Researcher: A binder at this site on a Streptomyces AMP-binding protein faces a mixed surface, where hydrophobic side chains lie among charged and polar groups that are costly to strip of water.

The target sequence is MERAPDTVAVVCEDQRWTYREVNERANQLARLLLQAGAGPERRIALALPRSAQTITAILAVLKTGAAYVPLDPDYPRERLAYLLRDSDPTALITTTDIAATLPTPNHTTPRVLLDHPDTTARLQTL

The starting 63-residue minibinder is SRFEKEMEKFFKEMPELVELFKKYFKEKGITYKDEKEFFKTVDDFIFSPEYVEEVAKIFKKYQ

Folding the sequences together gives this model.
């Protein structure tokens, strides 16, 4: 919310999270998830690092009425494969690097790669 | 840890949500000795598949 003046004295701490910023980003992501079919009785898998930004993704899923399925990327691959098959998620929110480490399922779950420029551009329009 | 500090900063901007977690923990008899342990407990709830439905209830009340 608060913004920098035109000098170096303007400090945007990289780790600062305001509710307003989190909520707006969660709204944008929720709208993208709705386009991907999220909604009540649906599940969205999250394969993200433990971070404050992952909370934003959780909020986004819950705003659609869906349930989130947390997938710790450090779980054994067999456990990740089981959780993905068992939950049968409508979409998977992850990053490019983590996606490369995940099991390859028989069918392709749509992936939302939060670090990919195409995703960033889409979110800005929502 | 660095993650714990990030989560504390995050929740400082969401005091109503913090109070909802405190109320929930009190109702369930979940204890914590200080603010640091409180946020660690919140993190364990949020990121545990076991508690997804309970976390969802809390966030829905906040919204």
């Amino acid at each position: 919310m608060e913004r920098a003046p035109d000098t170096v004295a303007v400090v945007c701490e990289d780790q600062r999270w305001t509710y307003r910023e989190v909520n707006e980003r969660a709204n944008q992501l929720a709208r993208l998830l709705l386009q991907a079919g999220a909604g009540p009785e649906r599940r969205i898998a999250l394969a993200l690092p433990r971070s404050a930004q992952t909370i934003t993704a959780i909020l986004a899923v819950l705003k659609t009425g869906a349930a989130y399925v947390p997938l710790d990327p450090d779980y054994p691959r067999e456990r990740l494969a089981y959780l993905l098959r068992d939950s049968d998620p409508t979409a998977l929110i992850t990053t490019t690097d983590i996606a490369a480490t995940l099991p390859t399922p028989n069918h392709t779950t749509p992936r939302v790669l939060l670090d990919h420029p195409d995703t960033t551009a889409r979110l800005q329009t929502l | 840890s660095r993650f714990e500090k990030e989560m504390e900063k995050f929740f400082k901007e969401m005091p109503e949500l913090v109070e909802l977690f405190k109320k929930y923990f009190k109702e369930k008899g979940i204890t914590y000795k200080d603010e640091k342990e409180f946020f660690k407990t919140v993190d364990d709830f949020i990121f545990s598949p076991e508690y997804v439905e309970e976390v969802a209830k809390i966030f829905k009340k906040y919204q």

Modeller: Structures and shifts in binding alike are computed, and no measurement confirms them. Edits are always in the binder, and each mutant is compared with the parent sequence, the best design so far.

Researcher: What does methionine in place of Ser48 do?

Modeller: Predicted affinity decreases. This loop serine only grazes target Pro70, and the mutant has no reliable bound structure to explain the loss.

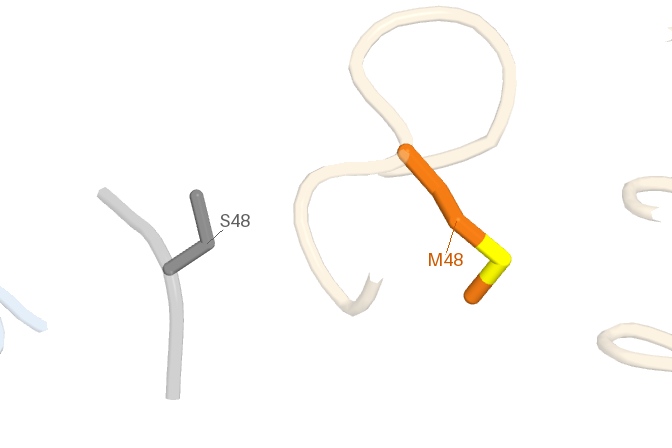
Methionine in place of Ser48, overlaid on the parent pose; close-ups show old side chains gray, new ones orange and any nearby target residues blue. These views use one predicted model apiece and draw its polar contacts as dashes; the text goes by what most predictions agree on, which may be fewer bonds.

Researcher: And aspartate in place of Glu8, glutamate in place of Ala56 and arginine in place of Lys60?

Modeller: The combination is computed to be unfavorable. Only Ala56, in helix 4, has a steady contact beforehand, with target Leu62. The mutant's placement is uncertain, and no single edit can be blamed.

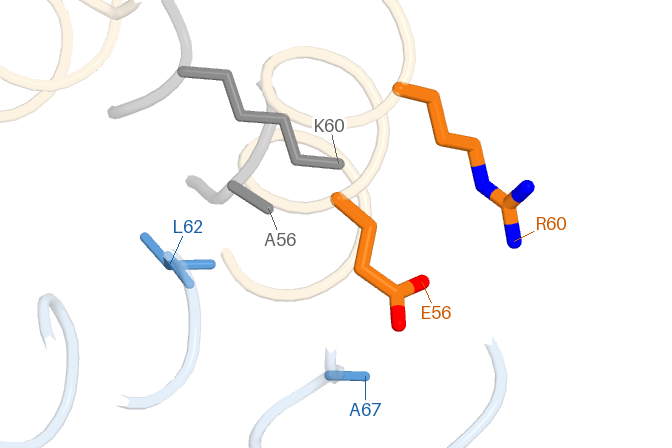
Glutamate in place of Ala56 and arginine in place of Lys60, with target Leu62 and Ala67.

Researcher: Leucine in place of Pro49?

Modeller: Predicted binding is improved. Leucine keeps this loop's contact with target Pro70 and also reaches target Leu83, plausibly burying more hydrophobic surface. This becomes the parent sequence.

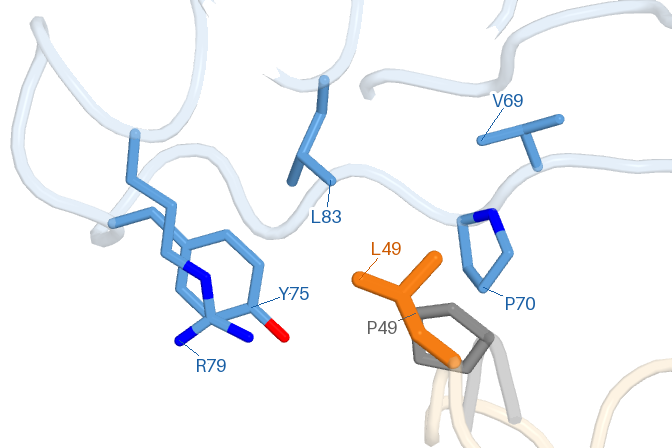
Leucine in place of Pro49, with target Pro70 and Leu83.

Researcher: Glycine in place of Lys12, in helix 1?

Modeller: The modelled interaction gets weaker. Neither residue steadily touches the target, but binder Glu6 and Met7 lose contact with target Ala52 and Ser51, respectively, suggesting an indirect effect in this parent.

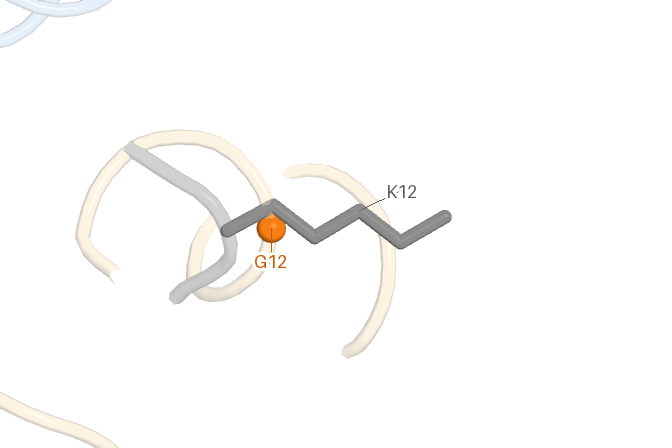
Glycine in place of Lys12.

Researcher: Phenylalanine in place of Tyr62, in helix 4?

Modeller: Predicted binding is essentially unchanged. Either ring rests against target Tyr19, so the hydroxyl seems dispensable. The parent keeps tyrosine.

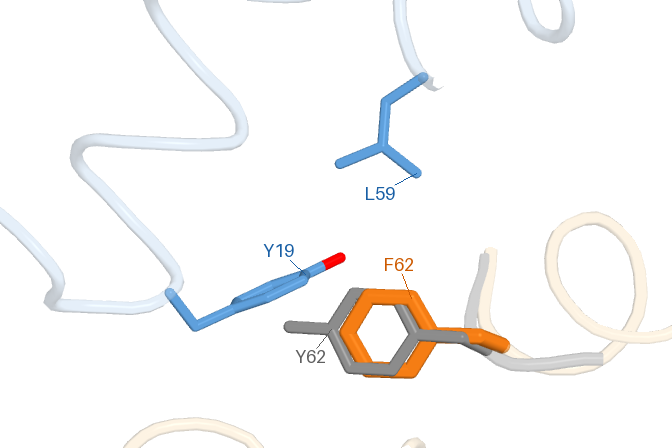
Phenylalanine in place of Tyr62, with target Tyr19 and Leu59.

Researcher: What about phenylalanine in place of Glu6, valine in place of Met7 and leucine in place of Phe59?

Modeller: This mutant is expected to be a weaker binder. In the parent, the helix 1 pair covers target Ser51, Ala52 and Ile55, while Phe59 in helix 4 meets target Ile55, Ile58, Leu59 and Leu62. No dependable structure shows which edit matters.

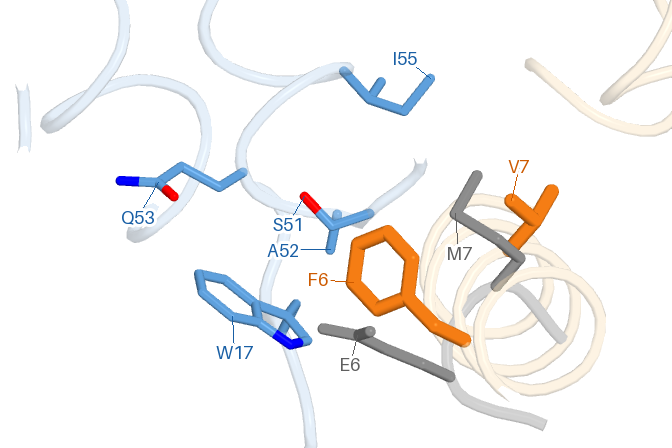
Phenylalanine in place of Glu6 and valine in place of Met7, overlaid on the parent pose by target Ser51, Ala52 and Ile55.

Researcher: Methionine in place of Leu49?

Modeller: Predicted binding is reduced. Branched leucine may fit target Pro70 and Leu83 better than flexible methionine, though the mutant's contacts are uncertain.

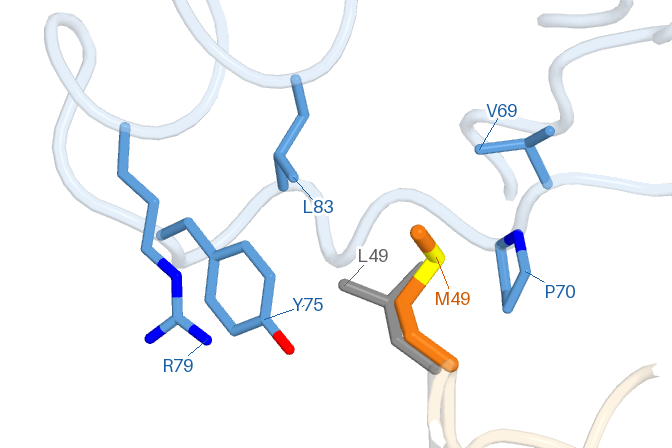
Methionine in place of Leu49, with target Pro70 and Leu83.

Researcher: Phenylalanine in place of Val52, in helix 4?

Modeller: Predicted affinity decreases sharply. Valine nestles against target Tyr68 and Pro70, where a ring may be too bulky, but no trustworthy bound model confirms this.

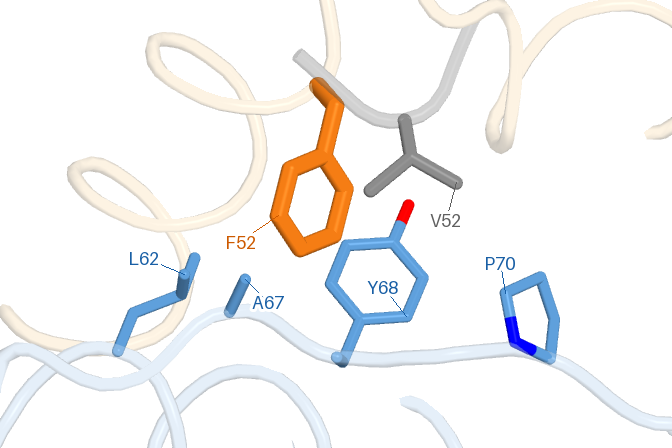
Phenylalanine in place of Val52, overlaid on the parent pose by target Tyr68 and Pro70.

Researcher: Serine in place of Phe3, lysine in place of Met7 and isoleucine in place of Val52?

Modeller: Together they are computed to be very unfavorable. In helix 1, Phe3 lies against target Arg50 and Ser51, and Met7 against target Ser51 and Ile55. Lost hydrophobic cover or crowding by isoleucine could contribute, but the mutant cannot be placed reliably.

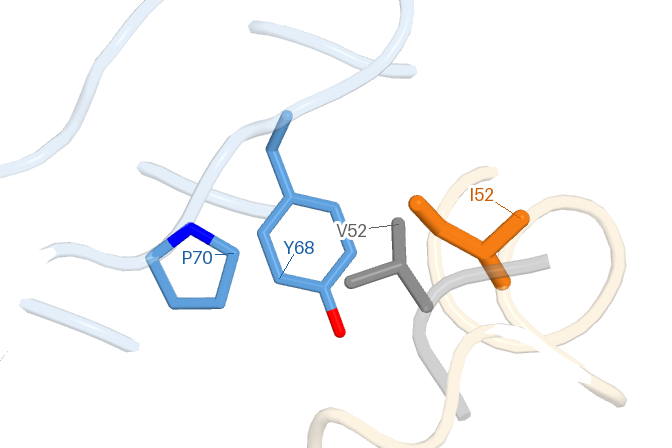
Isoleucine in place of Val52, overlaid on the parent pose by target Tyr68 and Pro70.

Researcher: Methionine in place of Asp43, in helix 3?

Modeller: Predicted affinity increases greatly. Aspartate merely brushes target Arg50, whereas methionine lies along target Arg50, Ser51 and Ile55, its backbone hydrogen-bonding to that arginine, and the binder shifts position. A long nonpolar chain apparently suits this spot better than a short acid, despite the nearby positive charge. The edit is carried forward.

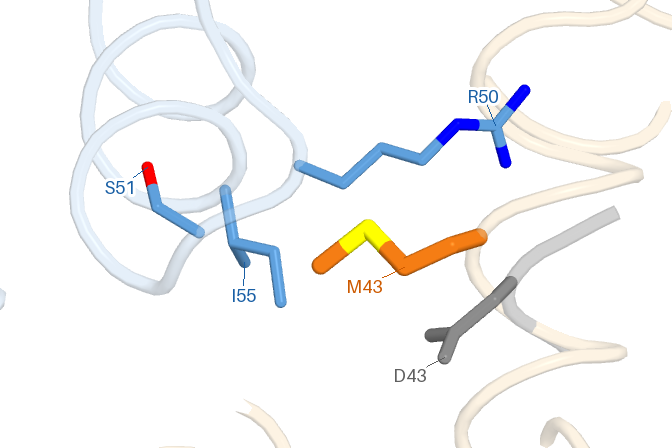
Methionine in place of Asp43, with target Arg50, Ser51 and Ile55.

Researcher: Glutamate in place of Lys40, glutamate in place of Ala56 and leucine in place of Gln63?

Modeller: The modelled interaction gets stronger. Glu40 in helix 3 skims target Arg50, where lysine has no steady contact. Glu56 keeps target Leu62 and adds target Ala67 and Tyr68, hydrogen-bonding to the tyrosine's backbone. Terminal Leu63 gives up glutamine's hydrogen bond to target Leu59 but extends its packing to target Leu62 and Lys63. Binder Met43 loses its hydrogen bond. All three edits join the parent sequence, their separate contributions unknown.

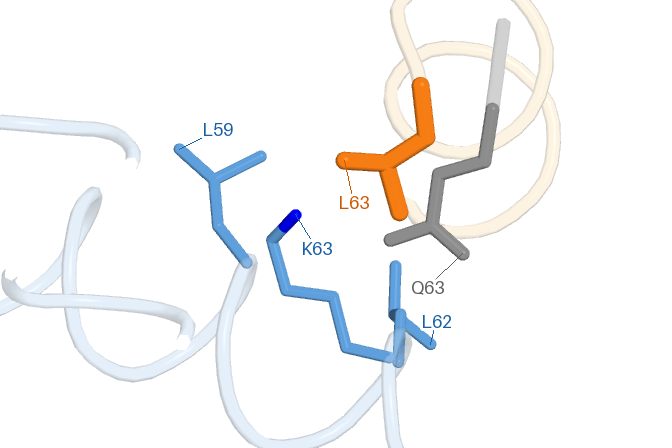
Leucine in place of Gln63, with target Leu59, Leu62 and Lys63.

Researcher: Methionine in place of Glu6?

Modeller: Predicted binding is greatly reduced. Glutamate sits against target Ser51 and Ala52 and hydrogen-bonds to the alanine's backbone. Methionine holds no steady contact, and binder Phe3 and Glu13 lose contacts too, so that bond may anchor helix 1.

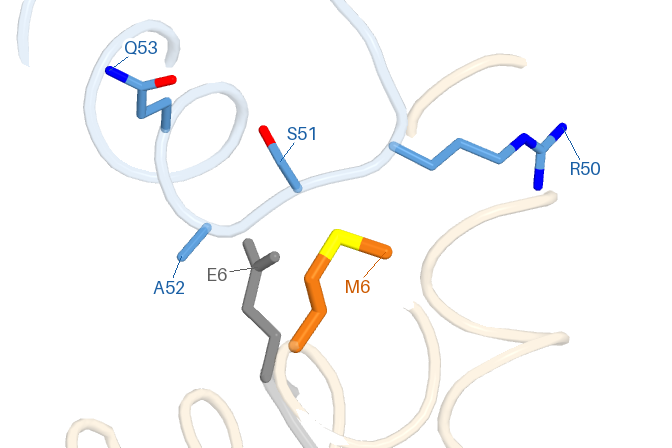
Methionine in place of Glu6, with target Ser51 and Ala52.

Researcher: Arginine in place of Lys5, glycine in place of Lys12 and arginine in place of Lys60?

Modeller: Predicted affinity stays about level. Binder positions 5 and 12 remain off the interface, and either basic residue at 60 leans on target Leu62. A salt bridge appears between binder Glu16 and target Arg3 without evident net benefit. The parent stands.

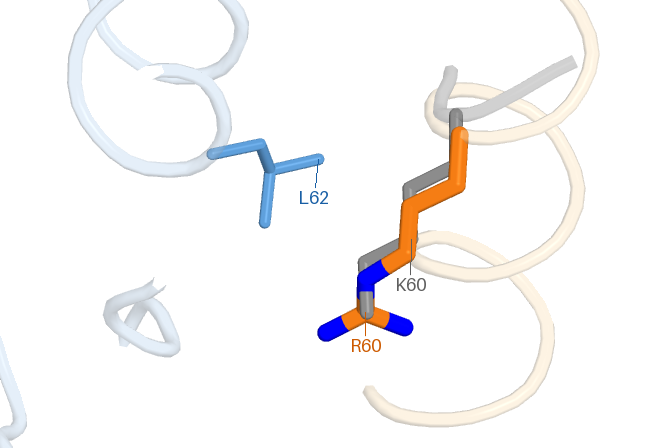
Arginine in place of Lys60, with target Leu62.

Researcher: Arginine in place of Glu56?

Modeller: This is expected to be a weaker binder. Arginine retains target Leu62 but loses target Ala67 and Tyr68, including the backbone hydrogen bond. That suggests a role for glutamate as an acceptor, which arginine's side chain cannot fill.

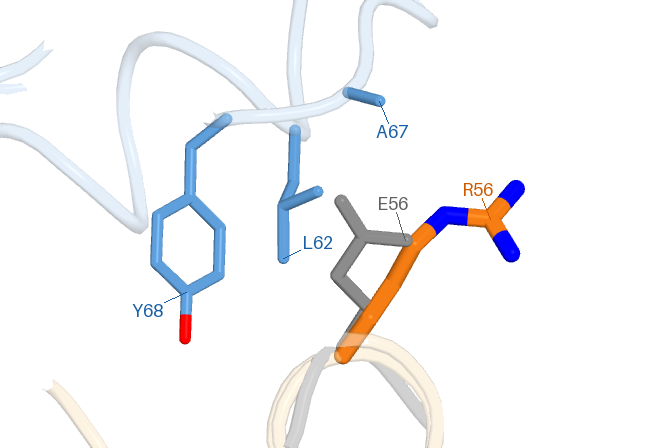
Arginine in place of Glu56, with target Leu62, Ala67 and Tyr68.

Researcher: Asparagine in place of Ser48, leucine in place of Phe59 and methionine in place of Leu63?

Modeller: Predicted binding is roughly unchanged. Asparagine makes no lasting contact, leucine keeps the ring's partners except target Ile55, and methionine preserves the terminal packing while its backbone hydrogen-bonds to target Tyr19. Gains and losses elsewhere may cancel. None is kept.

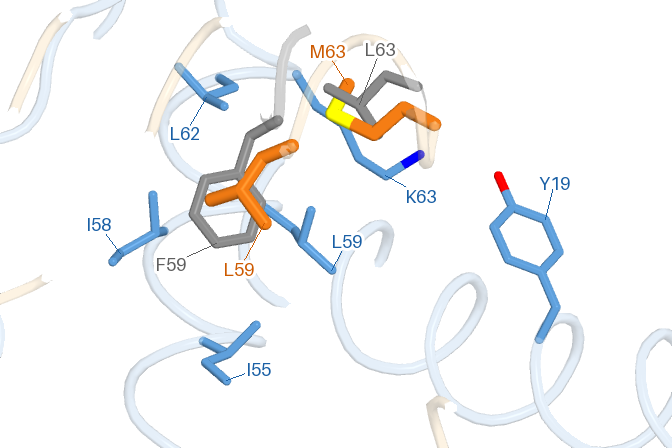
Leucine in place of Phe59 and methionine in place of Leu63, with target Tyr19, Ile55, Leu59 and Leu62.

Researcher: Glycine in place of Lys12, alone on the current parent?

Modeller: The modelled interaction holds about steady. Again neither residue engages the target, so the earlier penalty seems to depend on the surrounding sequence. Lysine stays.

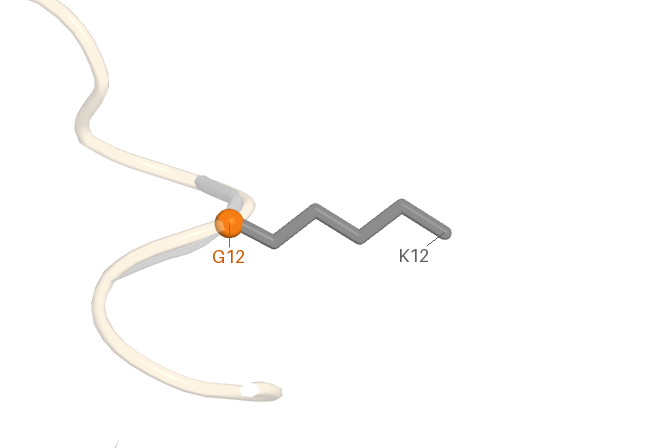
Glycine in place of Lys12.

Researcher: Threonine in place of Val18, in helix 2?

Modeller: It is computed to be about neutral, consistent with neither side chain steadily reaching the target. Valine stays.

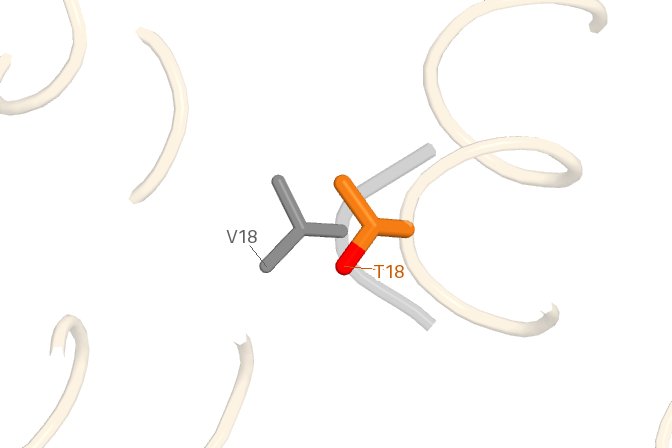
Threonine in place of Val18.

Researcher: Arginine in place of Lys5 by itself?

Modeller: Predicted affinity hardly moves. This helix 1 edit conserves charge outside the interface and is not kept.

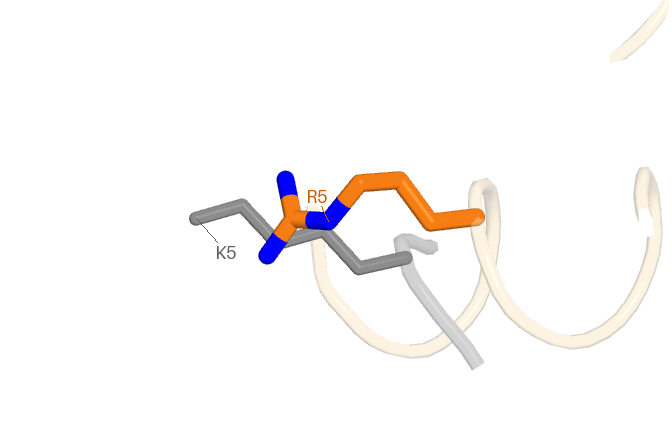
Arginine in place of Lys5.

Researcher: Which design is best overall?

Modeller: The one carrying Glu40, Met43, Leu49, Glu56 and Leu63, with a confidently modelled interface and far better predicted binding than the start: SRFEKEMEKFFKEMPELVELFKKYFKEKGITYKDEKEFFETVMDFIFSLEYVEEVEKIFKKYL

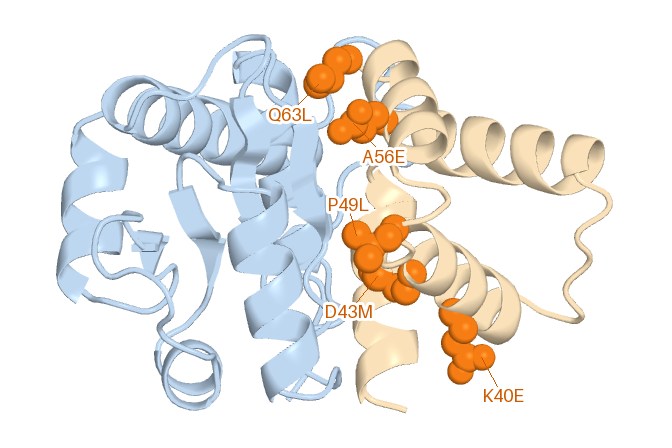
The final complex, target pale blue and binder pale orange, with side chains that differ from the start as orange spheres.

Researcher: What does this target want from a binder?

Modeller: The predictions favor fitted hydrophobic side chains: long Met43 across target Arg50, Ser51 and Ile55, branched Leu49 against target Pro70 and Leu83, and compact Val52 beside target Tyr68. Binder Phe10, Ile46, Phe47, Phe59 and Leu63 add nonpolar cover along the target helix bearing Ile55 and Leu62, though their individual worth is untested. The predictions also favor glutamates at binder positions 6 and 56, hydrogen-bonded to the target's backbone.

They argue against binder methionine at 6, 48 or 49, arginine at 56 and a bulky ring at 52. Added hydrophobicity appears to help only where it fits and displaces no polar anchor.